User: The target is the tail tube GTA-gp10-like protein from Defluviimonas denitrificans.

Target sequence: MASFFREIMIAWKGVDYPVTASMRLLQRIESRGISLPSMVTNILRGEAQTSHMAYALWVLLVSAGADGVTEEEIYAVLMGASPEEIGPLRDGLILALSPAEIDGKKTDASD

Starting antibody Fv, numbered sequentially along each chain: VH: QVQLVESGGGLVKPGGSLRLSCVSSGFTLRLVPMSWVRQAPGGGLEWVANIIIVLNEIYYVDSVKGRFTSSRDNTKNSLFLQLNSLRAEDTGIYYCTRLDFDYDNWGQGTLVTVSS VL: DVVLTQSPLSLPVILGQPASISCRSSQSLLNSNGNTYLNWFQQRPGQSPRRLIYKASNRASGVPERFSGSGSGTDFTLEISRVEAEDVGIYYCMQYLDFRYTFGQGTKVEIK

Backbone model:
Amino acid sequence: MASFFREIMIAWKGVDYPVTASMRLLQRIESRGISLPSMVTNILRGEAQTSHMAYALWVLLVSAGADGVTEEEIYAVLMGASPEEIGPLRDGLILALSPAEIDGKKTDASD
Amino acid sequence: QVQLVESGGGLVKPGGSLRLSCVSSGFTLRLVPMSWVRQAPGGGLEWVANIIIVLNEIYYVDSVKGRFTSSRDNTKNSLFLQLNSLRAEDTGIYYCTRLDFDYDNWGQGTLVTVSS
Amino acid sequence: DVVLTQSPLSLPVILGQPASISCRSSQSLLNSNGNTYLNWFQQRPGQSPRRLIYKASNRASGVPERFSGSGSGTDFTLEISRVEAEDVGIYYCMQYLDFRYTFGQGTKVEIK
């Protein structure tokens, strides 16, 4: 089955990790009561719970081989970090959880 | 540095069409909600459209629904707004901008004039 | 749709004195998450708009402390504690409760 999600690079402490969200990884994130559609919308609006973001990033980074990273460490970065440190993590999370992009042009959709 | 550059405005007659472009740099369009906002000469701001690429959602103000359509080219980090069946009340400066959350990025605007 | 009504539409001000702009919404802007989705923007003559206040009461980065926002539900106020010459321009409230936005009509601030 073709992946619904693309491979995304997530930078953690200066190292890029190739991440592709699988159904198994998404289910693991959801097992903590996190609604993935709501999480993406909340991230886009700056309203995602930091604990939810930290857990989702942890699941994804560990799956990509980020040895020794902890959920608590990611949480601390998200809580205390500069915009420069948070931005790449936030962007990577949005992209990892989003459907694979169809080509560069798209017709409109109704609201 | 974040930049938004609108282009494609011009003078057209009622019923005509224009295609506006917004080229972004310093961020990835796919990662943020993007807005079109217009301002009539001597008038106020009016929200026109929101485009949320990662959600595959587009919203339009009712007065332009069915006449305006948005598209994008992610390889060029570009957003487009096709303006069809233009009316005099569509005259104004059209801005491409990020309005949600704590973003404050506006382009310089592109002028659309609809006149007989 | 949500209608925002600003008052006054024209506001002559005196340097060093306070000024106040009102914005009333036809619907509550309070989300079930506890946030209130109202922005205030300033547009100086010849410039693009800039955000002053988000979520009704939070100053955007780089905005002077003399600007403050208050209110909840349907009634909102932007206050300038001591007007400065650079505050001349048009001020707009905007609602963003969901992805369909609405601006108020604008309030033109001029020095008397």

Advisor: Every structure and binding outcome here is computed, not measured.

User: VH I53 grazes target E101, and VL Y96 makes a backbone hydrogen bond with target R45. Would the VH I53->Y + VL Y96->W mutant outcompete the starting sequence?

Advisor: Yes, it is predicted to, and it becomes the parent sequence. VH Y53 hydrogen-bonds to target E101, and VL W96 rests against target R45. The pose shifts, letting VH D100 and D102 form salt bridges with target R90 and VH Y103 hydrogen-bond to the target G87 backbone. These links may explain the gain, though neither substitution can be credited alone.

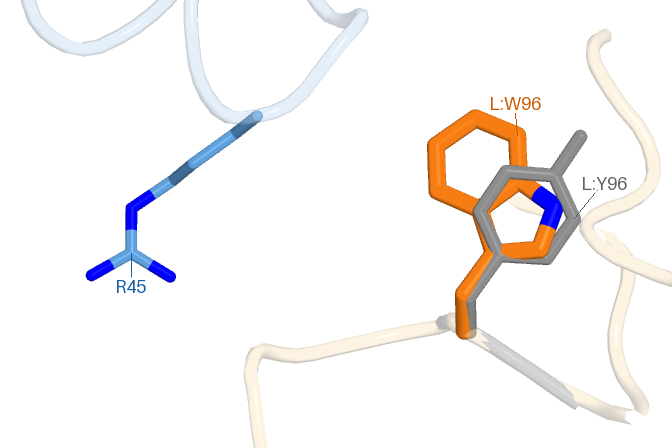
VL Y96->W beside target R45, with the old side chain gray, the new one orange and the target blue. Here and below, any dashes link polar atoms that lie close in one sampled model; the description keeps to bonds found in a majority of the models.

User: VH D100 and D102 both pair with target R90. Tell me whether VH D100->Y + D102->S affects binding.

Advisor: It seems to: predicted binding weakens sharply, and no reliable pose emerges. Removing both negative charges probably leaves the arginine without a partner.

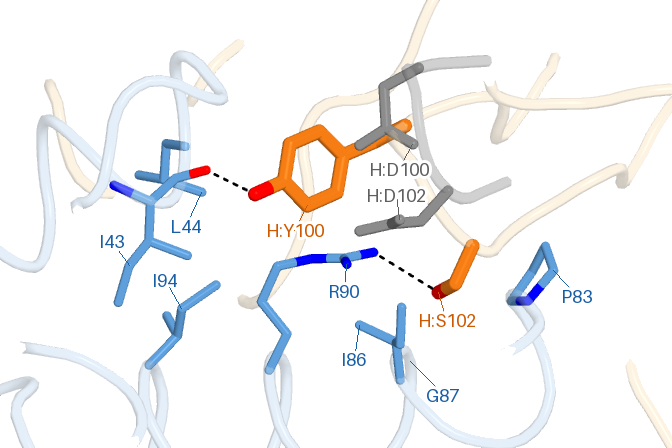
VH D100->Y + D102->S near target I86, G87 and R90.

User: VH R30 brushes target L95 and E101, while VH I58 has no lasting contact. Would swapping in VH R30->I + I58->P be an upgrade?

Advisor: No, a predicted downgrade. VH I30 only skims target R6 and L95, and VH P58 makes no stable contact. The binder shifts, losing the VH D100 salt bridge and the packing of VH P33 and V54 on target L44. Either substitution could be responsible.

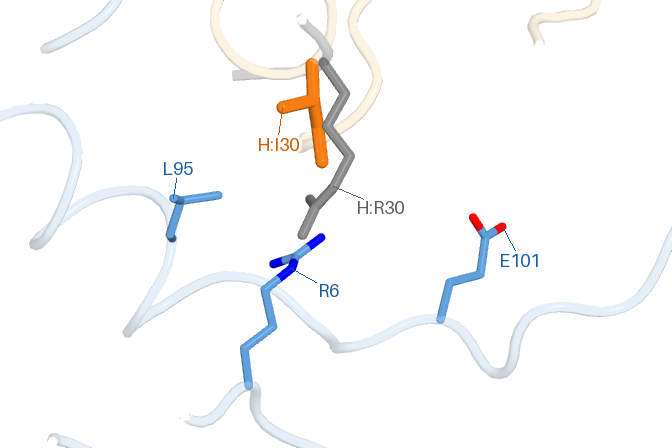
VH R30->I near target R6, L95 and E101.

User: VL S61 hydrogen-bonds to target E84, and VL F99 lies against target L44 and R45. Could VL S61->I + F99->W cost the binder some grip?

Advisor: No, the modelled grip stays about the same, and the parent sequence is kept. VL I61 loses target E84, while VL W99 retains R45. In the shifted pose, VH Y103 loses contacts, perhaps offset by new packing of VH L55 on target V40.

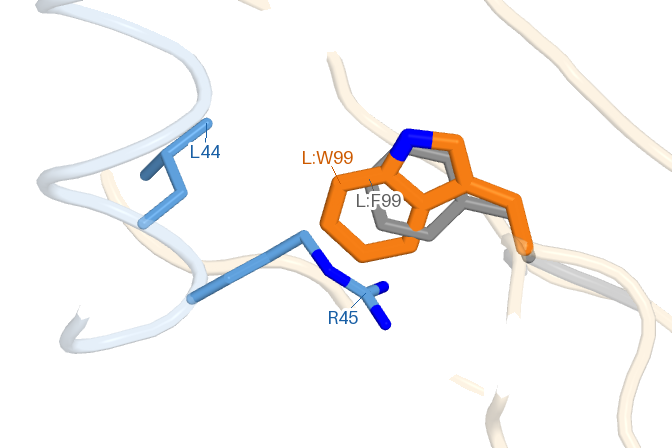
VL F99->W beside target L44 and R45.

User: So if I introduce VL F99->T alone, at that same contact with target L44 and R45, does binding go down?

Advisor: Yes, it drops steeply in the prediction, leaving no dependable pose. Threonine is probably too small and polar to cover the surface that an aromatic ring reaches.

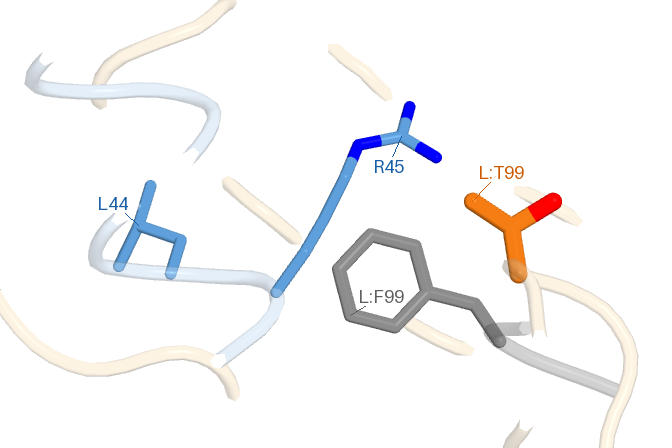
VL F99->T near target L44 and R45.

User: VH D100 pairs with target R90. VH Y103 packs against target G87, R90 and D91, hydrogen-bonding to G87 and D91. Would VH D100->P + Y103->N be expected to raise or lower binding?

Advisor: Lower it greatly, most likely; the model finds no convincing pose. A charge and a ring disappear together, and proline may also distort CDR-H3.

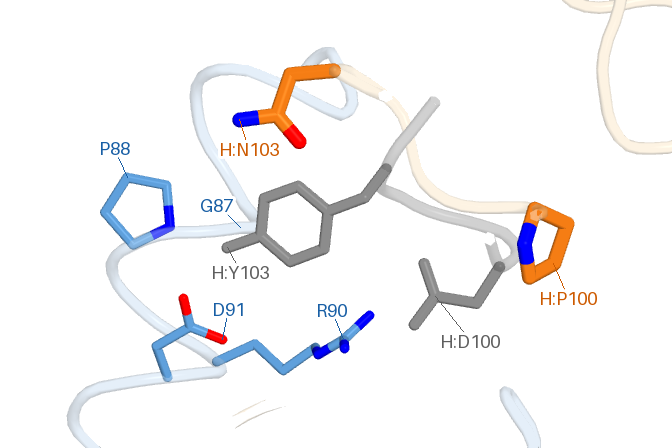
VH D100->P + Y103->N near target G87, R90 and D91.

User: VH E57 forms a salt bridge with target R45, as VH D100 does with R90. Would VH E57->D + D100->G outcompete the parent sequence?

Advisor: No, it is predicted to lose badly, with no trustworthy pose. Glycine cannot pair with target R90, and the shorter acid may fall short of R45.

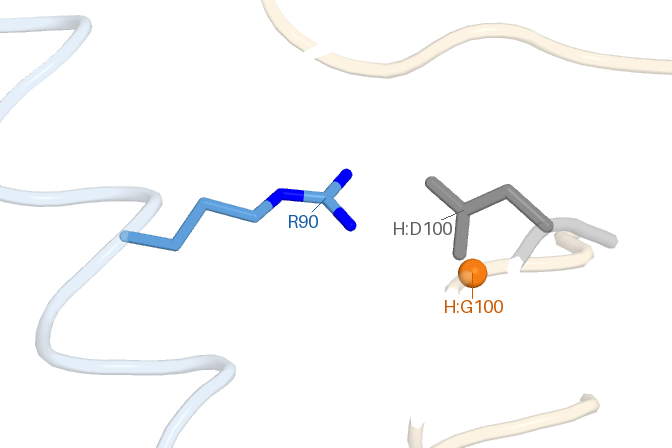
VH D100->G near target R90.

User: VL N33 hydrogen-bonds to the target G46 backbone. Tell me whether VH D100->E + VL N33->E, which keeps an acid where VH D100 meets target R90, affects binding.

Advisor: It seems to: computed binding weakens. VH E100 loses the salt bridge and merely grazes target L44, while VL E33 has no lasting contact. The pose moves, and VH Y103 leaves target G87. Side-chain length may matter as well as charge, although the two substitutions cannot be separated.

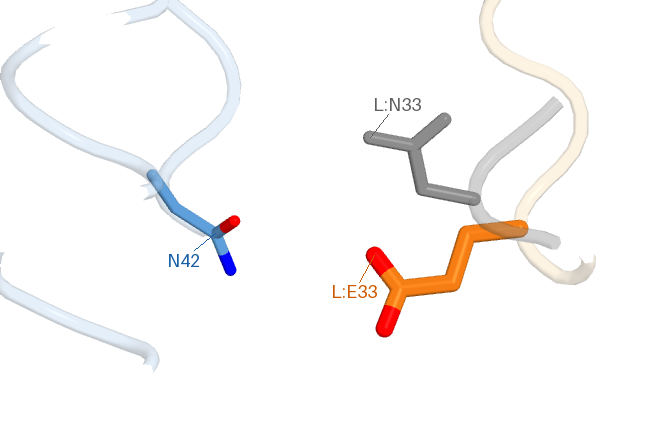
VL N33->E near target N42.

User: VH L31 sits against target L95. Suppose someone swapped in VH L31->M. Would that be an upgrade?

Advisor: No, the predictions make it a downgrade. Methionine touches more of the target, reaching D91, I94 and L95, but the pose shifts and VH Y103 stops packing against target R90. The longer side chain may nudge CDR-H3 out of place.

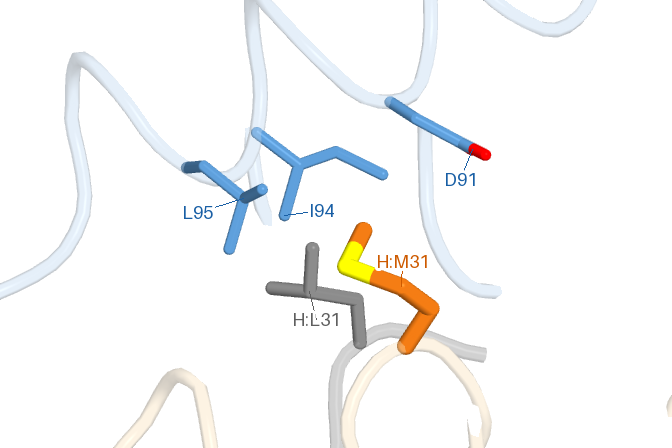
VH L31->M beside target D91, I94 and L95.

User: VH F101 rests on target G46. Could VH F101->L cost some grip?

Advisor: No, the predicted grip tightens, and this mutant becomes the parent sequence. Leucine keeps the same contact. VH D102 gains packing with target I86, VL R51 with P83 and VH Y53 with T107, though VH V54 leaves L44. A smaller hydrophobic residue may let its neighbours settle closer.

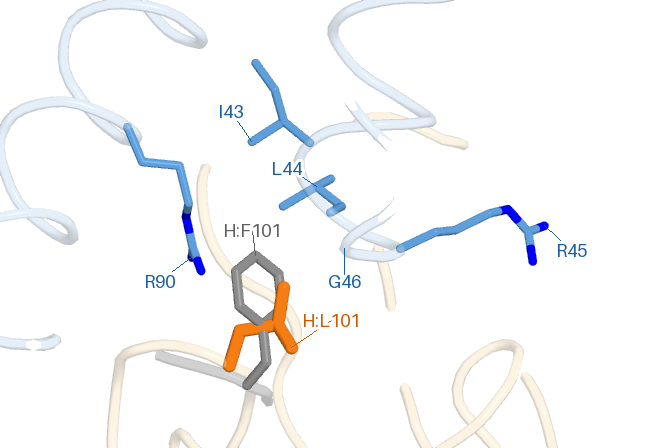
VH F101->L near target L44, R45, G46 and R90.

User: VH D102 touches target P83 and I86 and pairs with R90, while VL Y54 also touches P83. If I introduce VH D102->Q + VL Y54->I, does binding go down?

Advisor: Yes, predicted binding falls a long way. VH Q102 only brushes target R90, VL I54 loses P83, and the shifted pose takes VH Y103 off G87 and R90. Losing both the charge and the ring probably unseats this patch.

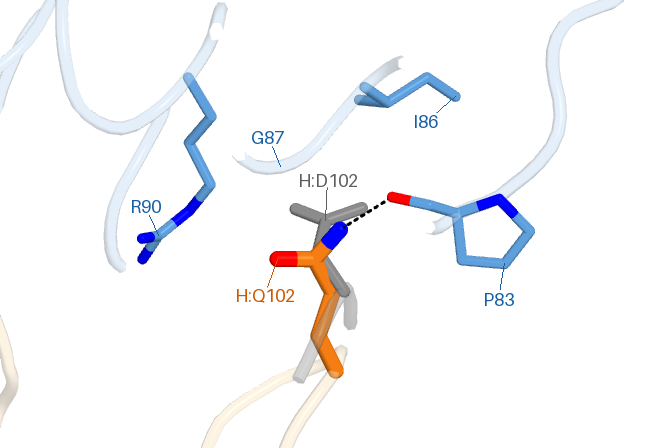
VH D102->Q near target P83, I86 and R90.

User: VH R30 now lies near target R6, another positive charge. Would VH R30->I alone be expected to raise or lower binding?

Advisor: Lower it substantially, most likely. Isoleucine removes the like-charge pairing and packs against target L95, but the binder shifts and the VH D100 salt bridge breaks, as in the earlier mutant containing VH I30. The arginine may help set the pose; its own contacts don't explain how.

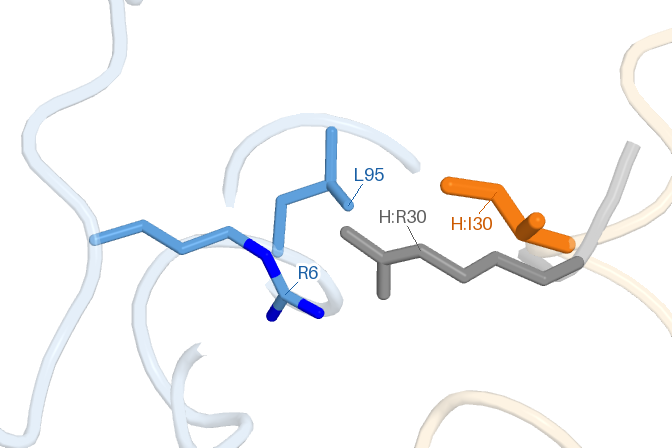
VH R30->I near target R6 and L95.

User: Returning to the hydrogen bond between VL N33 and the target G46 backbone, would VL N33->D outcompete the parent sequence?

Advisor: No, it would plausibly lose, going by the prediction. Aspartate only grazes target G46, and the contacts with T107 from VH Y53 and with P83 from VL R51 vanish. Asparagine can donate a hydrogen bond to a backbone carbonyl, which may be why neither acid tried here replaces it.

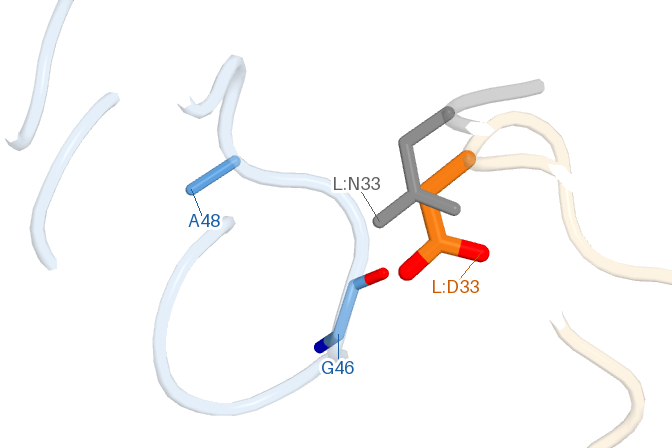
VL N33->D near target G46 and A48.

User: VH I52 skims target L44, and VH Y103 sits against target G87, R90 and D91. Tell me whether VH I52->V + Y103->F affects binding.

Advisor: It seems to: modelled binding weakens greatly. VH V52 still skims target L44, but VH F103 has no stable contact, and the rearranged complex loses the VH D100 salt bridge. The missing hydroxyl is a likely cause, though the valine may contribute.

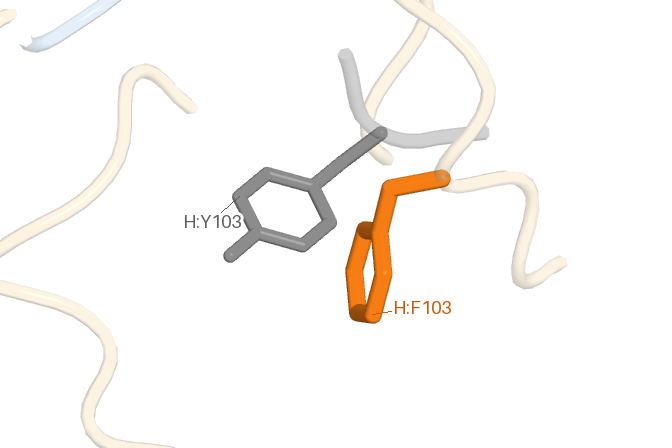
VH Y103->F, with no target residue close enough to be drawn.

User: Suppose someone swapped in VH D102->V + Y103->H, replacing two residues that together touch target P83, I86, G87, R90 and D91. Would that be an upgrade?

Advisor: No, a large predicted downgrade. VH V102 retains only target P83, and VH H103 makes no lasting contact. As the pose shifts, VL D98 also loses its salt bridge with target R45. Valine lacks the charge, and histidine probably lacks tyrosine's reach.

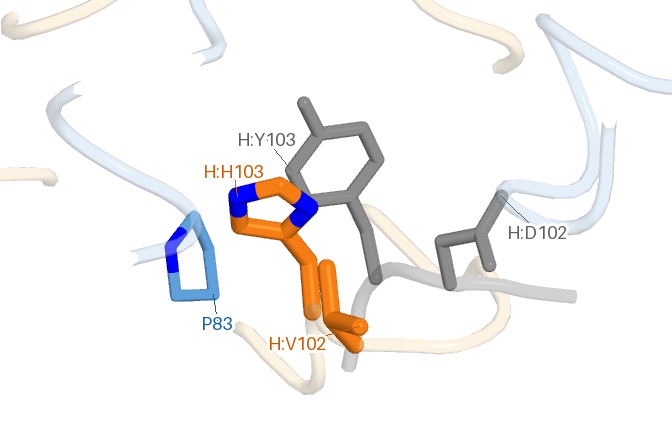
VH D102->V + Y103->H near target P83.

User: VH L31 rests on target L95, and VH P33 on target L44. Could VH L31->A + P33->I cost some grip?

Advisor: No, the computed grip tightens, so both are carried forward. VH A31 touches target D91 and L95, and VH I33 keeps L44. The pose shifts, bringing VH T28 and R30 against target L95 and VL F99 against T41. Alanine may let CDR-H1 approach more closely, but isoleucine could matter as much.

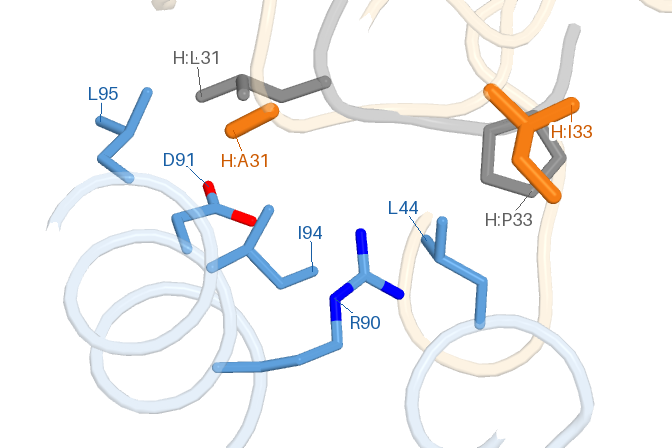
VH L31->A + P33->I near target L44, D91, I94 and L95.

User: Which design is best overall, and what does this target want?

Advisor: That last mutant, predicted to bind far better than the start, with a confidently modelled interface. It carries VH L31->A + P33->I + I53->Y + F101->L + VL Y96->W.

Final sequence: VH: QVQLVESGGGLVKPGGSLRLSCVSSGFTLRAVIMSWVRQAPGGGLEWVANIIYVLNEIYYVDSVKGRFTSSRDNTKNSLFLQLNSLRAEDTGIYYCTRLDLDYDNWGQGTLVTVSS VL: DVVLTQSPLSLPVILGQPASISCRSSQSLLNSNGNTYLNWFQQRPGQSPRRLIYKASNRASGVPERFSGSGSGTDFTLEISRVEAEDVGIYYCMQWLDFRYTFGQGTKVEIK

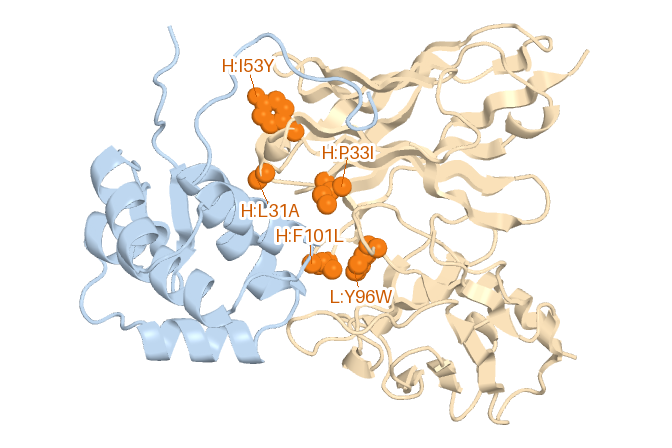
The final complex, with the target pale blue, the binder pale orange and side chains that differ from the start as orange spheres.

The predictions favor aspartates at VH 100 and 102 to pair with target R90, and tyrosine at VH 103 to hydrogen-bond to target G87 and D91. Every mutant altering these fares worse, though each carries two substitutions.

Around target T41, L44, R45 and G46, they favor hydrophobic packing from VH I33, L55 and L101 and an aromatic ring at VL 99, supported by the VL D98 salt bridge and the VL N33 hydrogen bond. Beside target L95, they favor keeping VH R30, with alanine at VH 31 when paired with VH I33.

They argue against acids at VL 33, threonine at VL 99, isoleucine at VH 30 and methionine at VH 31, and against extra local packing that disturbs CDR-H3's hold on target R90.